Student: The target is the mRNA interferase HicA from Sphingobacteriaceae. Where does this antibody Fv sit on it?

Tutor: Across a helix, the neighbouring strands and nearby loops. Every structure and binding outcome here is computed, not measured.

Student: The target sequence is: MRSFTPKEIIAVLLANGFVLTRSKGSHQIFANAEKGLKTVVPMHHKDLKKGTLHSILKQADIDPDTL

The starting binder is: VH: EVQLQQSGAELVRAGSSVKMSCKASGYGDALATYNWVKQRPGQGLEWIGYILNDAPVTKYNEKFKGKTTLTVDKSSSTAYMQLRSLTSEDSAVYFCARVDFGDDEPQLKYWGQGTTLTVSS VL: DISMTQGTSSLSARLGDRVTISCRASQDIDDALNWYQQKPDGTVSLLIYYADELHSGVPSRFSGSGSGTDYSLTISTLEQEDIATYFCQQRFTPRRTFGGGTKLEIK

Folding the sequences together gives this model.
Amino acid sequence: MRSFTPKEIIAVLLANGFVLTRSKGSHQIFANAEKGLKTVVPMHHKDLKKGTLHSILKQADIDPDTL
Amino acid sequence: EVQLQQSGAELVRAGSSVKMSCKASGYGDALATYNWVKQRPGQGLEWIGYILNDAPVTKYNEKFKGKTTLTVDKSSSTAYMQLRSLTSEDSAVYFCARVDFGDDEPQLKYWGQGTTLTVSS
Amino acid sequence: DISMTQGTSSLSARLGDRVTISCRASQDIDDALNWYQQKPDGTVSLLIYYADELHSGVPSRFSGSGSGTDYSLTISTLEQEDIATYFCQQRFTPRRTFGGGTKLEIK
Repeated sequence: MRSFTPKEIIAVLLANGFVLTRSKGSHQIFANAEKGLKTVVPMHHKDLKKGTLHSILKQADIDPDTL
Repeated sequence: EVQLQQSGAELVRAGSSVKMSCKASGYGDALATYNWVKQRPGQGLEWIGYILNDAPVTKYNEKFKGKTTLTVDKSSSTAYMQLRSLTSEDSAVYFCARVDFGDDEPQLKYWGQGTTLTVSS
Repeated sequence: DISMTQGTSSLSARLGDRVTISCRASQDIDDALNWYQQKPDGTVSLLIYYADELHSGVPSRFSGSGSGTDYSLTISTLEQEDIATYFCQQRFTPRRTFGGGTKLEIK
């Protein structure tokens, strides 16, 4: 799986029915009310660390292979 | 700070189409949604949909899904809304509003001045 | 769909009064609620986001409160410039739903 920036993963979340519900410090909280899911995106200009990216996708129930 | 300038008032015949614009100034690369909102005279605000400026992501209010097409030109920072098969029910003021995801307050805080559409028989 | 109900469509109050405008969501929206002001000239401005966060530059006489399904906008001391229509709006789902609005007049 390639690297993703916070900006790129936000676009993926929006495409998958997530909405930004709250911004707190350097973190943005996205939720999909229909699925009852929440995930948190750390906002910085660098690529997300691989572990962070996998955690975001797992919490969002998004298959990495669809990216 | 973002400023949104909407295209001028439109007077069009029923059955035709119209395309209105919303140009953002003061920003370059921010990931943003352009939201469109309808307000008929004496009525409240009704959300039409949004479009992301940097990926093929749109969301529509189901009521407007067959009526509207949202597009964006990232290079000119301009969002467009096309309304088709116009009727008198489409006569309204249409607002654009923008959310910047890189902003400290990623909310609908930037609103255009509105575009008045009048549909004549 | 989540519906947003503002129980009062029009409200009159005197200068200096404390004014509260209510908004009810058809389901729990987890504080994902904004308040907007529309001046008589049609200009729309953000007042409050996340139910109780004041947008920068908004006078401190404005405040938001509530949780779950019930939310309120309060103007602690009504001023002449507060003549406007006030809308709540949910951000809990991709479909953004506005309340019907409350027109505030000074008597």

Tutor: Numbering runs sequentially along each chain. Residues marked heavy or light are the binder's, and the rest are the target's. The reference is the best design so far.

Student: The first trial puts arginine in place of heavy Tyr50, methionine in place of heavy Phe101 and histidine in place of light Pro94. Heavy Tyr50 grazes Leu14, heavy Phe101 nestles among Ile10, Leu14, Leu20 and Phe30, and light Pro94 meets Gly17 and Val19. Is this beneficial?

Tutor: No, it is predicted to be detrimental. The arginine gains backbone hydrogen bonds, but methionine keeps only Leu20 and histidine makes little contact. Lost hydrophobic packing may outweigh the gain.

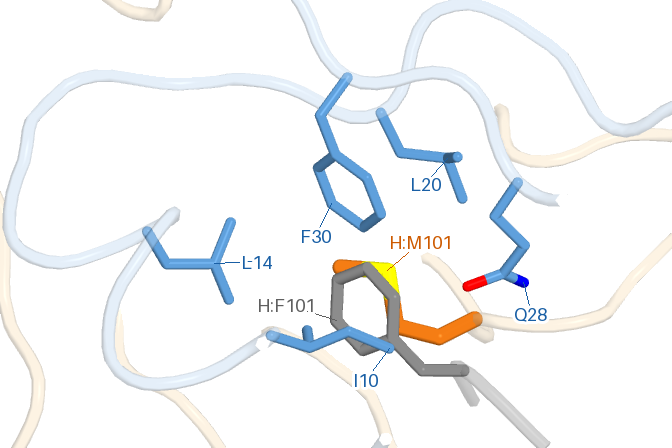
Methionine in place of heavy Phe101, near Ile10, Leu14, Leu20 and Phe30, with the old side chain gray, the new orange and target residues blue. Here and below, any dashes link polar atoms that lie close in one sampled model; the description keeps to bonds found in a majority of the models.

Student: Heavy Leu52, in CDR-H2, rests against Ala11 and Leu14. With isoleucine in its place, is the binder predicted to bind more tightly?

Tutor: No, modelled binding is weaker. Isoleucine loses Ala11, and heavy Val57 loses Leu14. Its different branching may disturb the loop's fit against the helix.

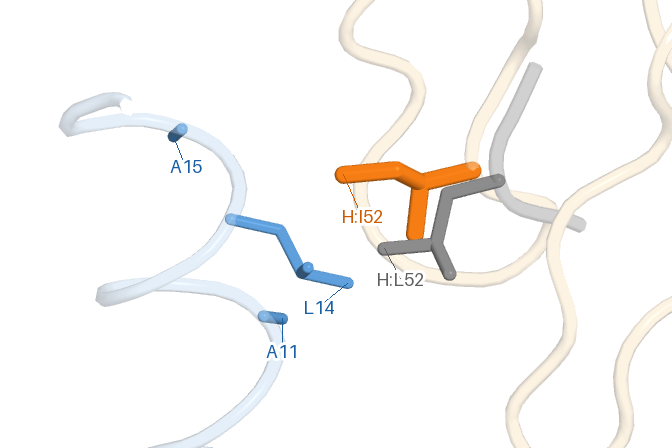
Isoleucine in place of heavy Leu52, near Ala11, Leu14 and Ala15.

Student: Take valine in place of heavy Leu31, which contacts Lys7 and Ile10, with glutamine in place of light Glu53 and tryptophan in place of light Thr93, which brush Arg22 and Val19 respectively. Would that be expected to raise or lower predicted binding?

Tutor: Lower it, the prediction says. Tryptophan reaches Ala33 and Glu34, but valine misses Ile10, heavy Leu52 loses Leu14 and light Pro94 loses Gly17. Thinner helix coverage is a plausible cause.

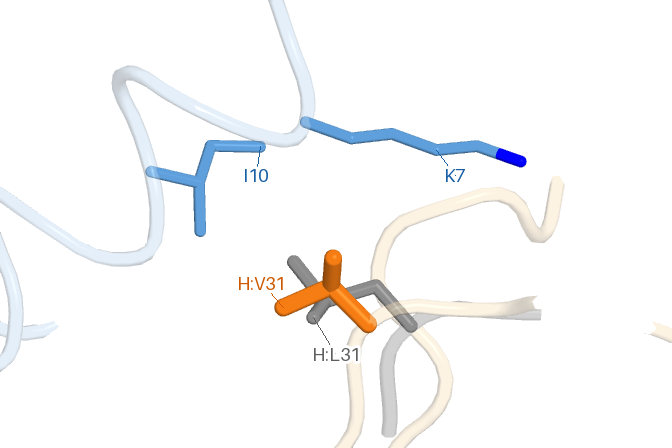
Valine in place of heavy Leu31, near Lys7 and Ile10.

Student: Light Arg91 hydrogen-bonds to the Leu20 backbone. Would glutamate in its place make the binder better?

Tutor: Probably not; it looks worse. The predicted pose is too uncertain to read contacts from, though glutamate's side chain cannot donate a hydrogen bond as arginine's does.

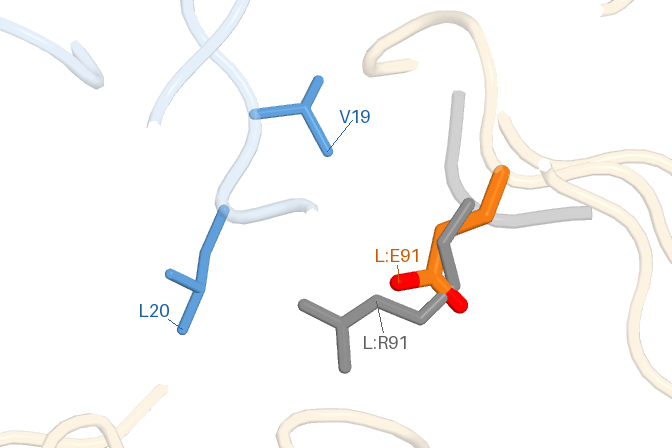
Glutamate in place of light Arg91, near Val19 and Leu20.

Student: Does valine in place of heavy Leu52, the contact for Ala11 and Leu14, weaken or strengthen modelled binding?

Tutor: Neither; predicted binding is steady, and the reference stays. Valine only skims Leu14, but heavy Leu31 picks up Ala11. That compensation may explain why it fares better than isoleucine.

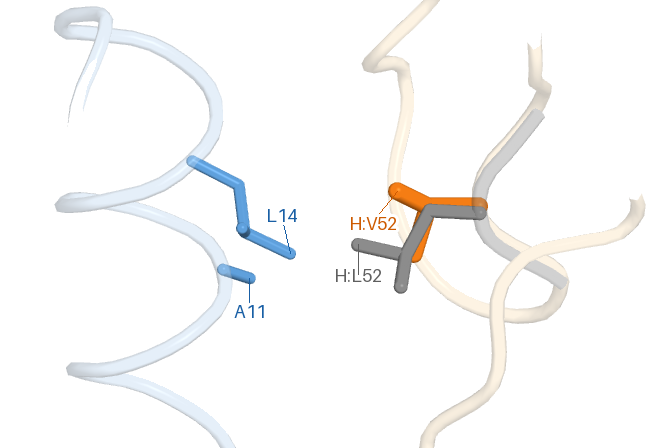
Valine in place of heavy Leu52, near Ala11 and Leu14.

Student: Heavy Asp104, in CDR-H3, has no lasting target contact. Is arginine in its place beneficial?

Tutor: Yes, it is predicted to be, and this becomes the reference. Arginine merely grazes Ser23, so contacts don't explain the gain.

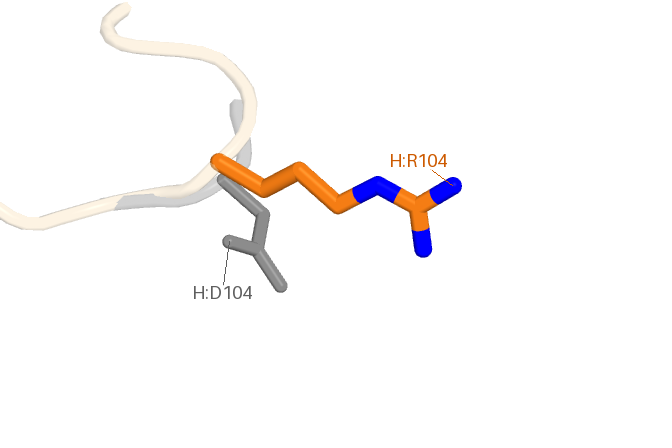
Arginine in place of heavy Asp104, with no target residue close enough to draw.

Student: Consider asparagine in place of heavy Tyr50, which skims Leu14, leucine in place of heavy Val57, which meets Leu14 and Ala15, and leucine in place of heavy Phe101 in its hydrophobic patch. Is predicted binding tighter?

Tutor: No, computed binding is far weaker. Asparagine makes no stable contact, heavy Leu57 keeps both partners, and heavy Leu101 retains only Ile10. I suspect the missing ring, though the swaps aren't separated.

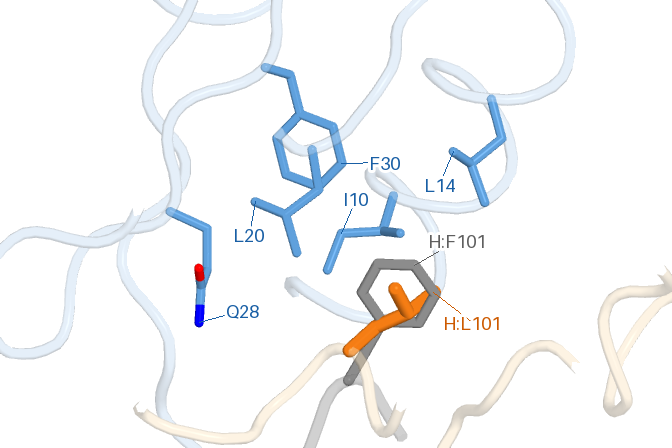
Leucine in place of heavy Phe101, near Ile10, Leu14, Leu20 and Phe30.

Student: Would alanine in place of heavy Val57, against Leu14 and Ala15, raise or lower predicted binding?

Tutor: It is expected to lower it. Both contacts vanish, presumably because a methyl group cannot reach the helix. A new hydrogen bond from light Tyr50 to the Thr21 backbone evidently doesn't compensate.

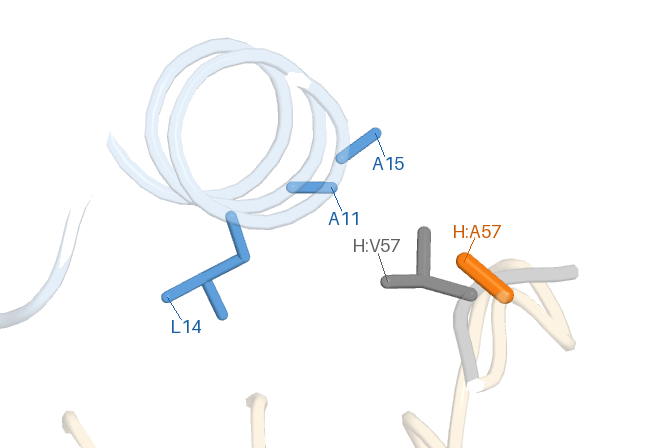
Alanine in place of heavy Val57, near Ala11, Leu14 and Ala15.

Student: Heavy Ala55 brushes Ala11, and light Arg91 now only brushes Val19 and Leu20. Would tyrosine in place of each make the binder better?

Tutor: Probably, yes, and both are carried forward. Heavy Tyr55 covers Glu8 and Ala11, while light Tyr91 lies against Thr21 and hydrogen-bonds to its backbone. Heavy Asp103 also gains backbone bonds to Ser23 and Gln28, as heavy Phe101 loses its own to Gln28. Larger side chains seem to close gaps, but neither earns sole credit.

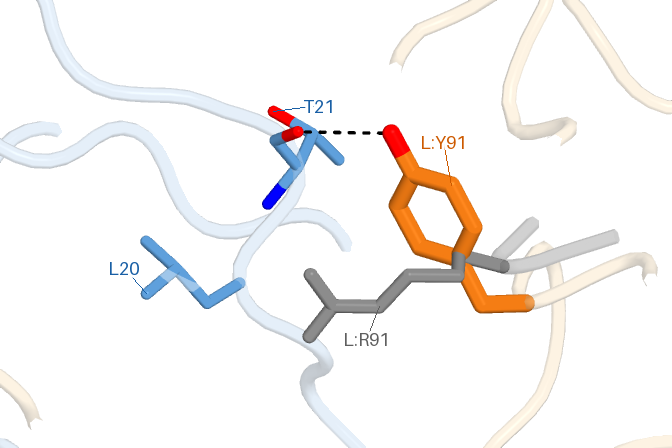
Tyrosine in place of light Arg91, near Leu20 and Thr21.

Student: Heavy Gly102 makes a backbone hydrogen bond to Gln28. Does tyrosine in its place weaken or strengthen computed binding?

Tutor: It strengthens predicted binding and joins the reference. Tyrosine contacts Lys7, Met43, His44 and His45, and hydrogen-bonds to the His44 backbone. Heavy Phe101 regains its Gln28 bond, while heavy Asp103 loses both of its bonds. The ring likely fills space that glycine leaves empty.

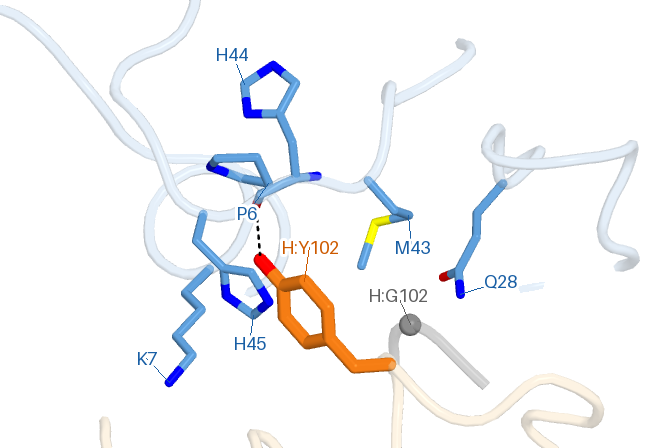
Tyrosine in place of heavy Gly102, near Lys7, Met43, His44 and His45.

Student: Is threonine in place of heavy Glu105, which has no stable target contact, beneficial?

Tutor: No, it is predicted to be inconsequential and isn't kept. Threonine stays clear of the target too, and the shifts in neighbouring contacts apparently cancel.

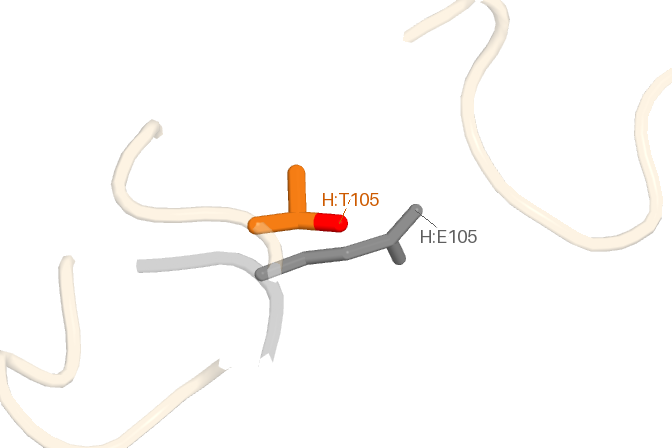
Threonine in place of heavy Glu105, with no target residue close enough to draw.

Student: Heavy Asp29 now just grazes Lys7, and heavy Tyr55 spans Lys7, Glu8 and Ala11. Is binding expected to be tighter with threonine in place of the aspartate and proline in place of the tyrosine?

Tutor: No, modelled binding is essentially unchanged, so the reference stands. Threonine loses touch and proline keeps only Ala11, but heavy Asp54 forms a salt bridge with Lys7, perhaps offsetting the losses.

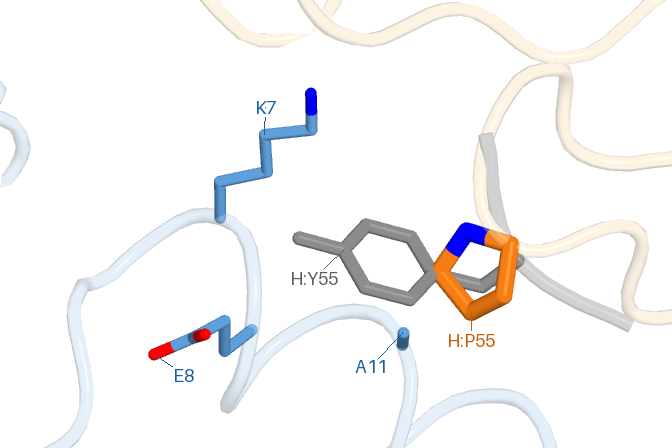
Proline in place of heavy Tyr55, near Lys7, Glu8 and Ala11.

Student: Take glutamate in place of heavy Asp54, leucine in place of heavy Val99 and alanine in place of heavy Lys109. None of the old residues steadily touches the target. Would predicted binding rise or fall?

Tutor: It is expected to rise, and all three enter the reference. The new residues make no steady contact either, but heavy Asp29 gains a salt bridge with Lys7. The benefit may be indirect, through loop positioning.

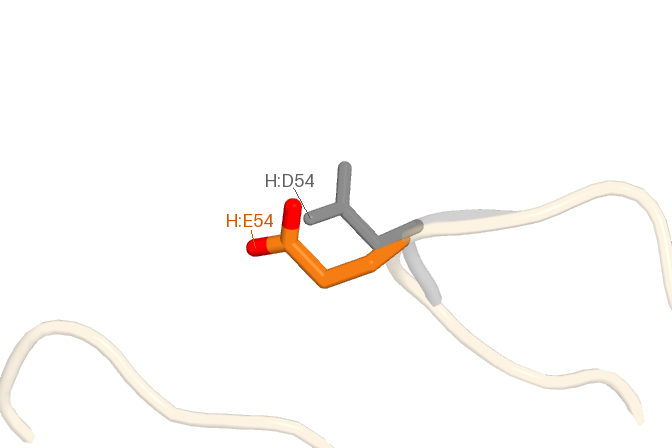
Glutamate in place of heavy Asp54, with no target residue close enough to draw.

Student: Would leucine in place of heavy Tyr55, over Lys7, Glu8 and Ala11, with threonine in place of heavy Phe101, in the hydrophobic patch, make the binder better?

Tutor: Probably not; it looks far worse. Leucine keeps only Ala11, and threonine holds Ile10 and Leu20 but loses Leu14 and Phe30. Since proline at heavy 55 is tolerated with similar losses, heavy 101 is the likelier culprit.

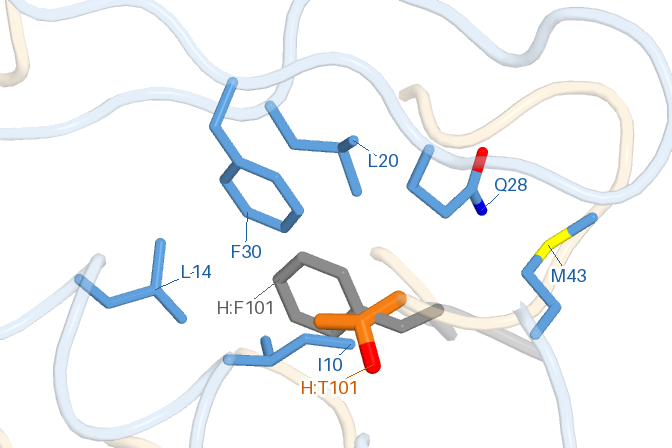
Threonine in place of heavy Phe101, near Ile10, Leu14, Leu20 and Phe30.

Student: Heavy Thr33 skims Leu14. Does leucine in its place weaken or strengthen predicted binding?

Tutor: Neither; computed binding holds steady, and the swap isn't kept. Leucine also only skims Leu14, so it seems to add little packing. Heavy Lys74 ends up near the like-charged Lys7.

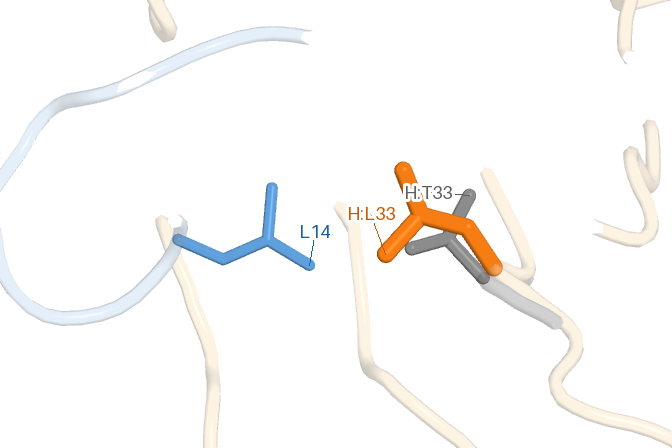
Leucine in place of heavy Thr33, near Leu14.

Student: Which design is best overall?

Tutor: The one with heavy Glu54, Tyr55, Leu99, Tyr102, Arg104 and Ala109, plus light Tyr91. It is predicted to be far better than the start, with a confidently modelled interface.

Its sequence is: VH: EVQLQQSGAELVRAGSSVKMSCKASGYGDALATYNWVKQRPGQGLEWIGYILNEYPVTKYNEKFKGKTTLTVDKSSSTAYMQLRSLTSEDSAVYFCARLDFYDREPQLAYWGQGTTLTVSS VL: DISMTQGTSSLSARLGDRVTISCRASQDIDDALNWYQQKPDGTVSLLIYYADELHSGVPSRFSGSGSGTDYSLTISTLEQEDIATYFCQQYFTPRRTFGGGTKLEIK

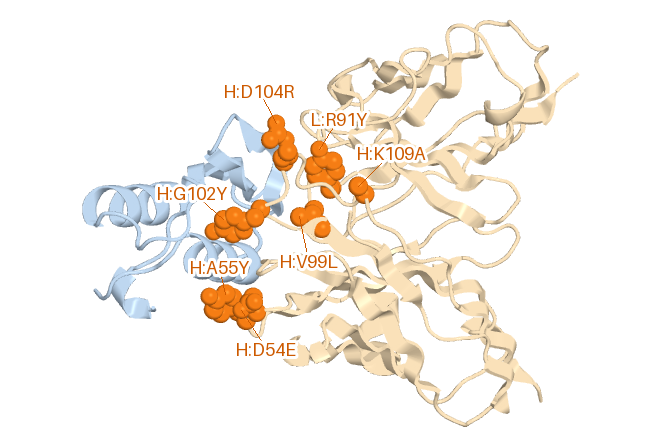
The final complex, with the target pale blue, the binder pale orange and side chains that differ from the start as orange spheres.

Student: So what does this target want from a binder?

Tutor: The predictions favor two aromatic anchors in CDR-H3: phenylalanine at heavy 101 against Ile10, Leu14, Leu20 and Phe30, and tyrosine at heavy 102 beside Lys7 and the Met43 to His45 loop. Along the helix they favor nonpolar side chains with enough reach, such as heavy Leu31, Leu52 and Val57, while heavy 55 looks more forgiving. At the strand, light Tyr91 supplies both packing and a hydrogen bond. The best model also pairs acids with target lysines: heavy Asp29 with Lys7 and light Asp30 with Lys38.

They disfavor isoleucine at heavy 52, alanine at heavy 57 and glutamate at light 91. Replacing heavy Phe101 with a non-aromatic residue also looks risky, as every such design fares worse, though always with other swaps alongside.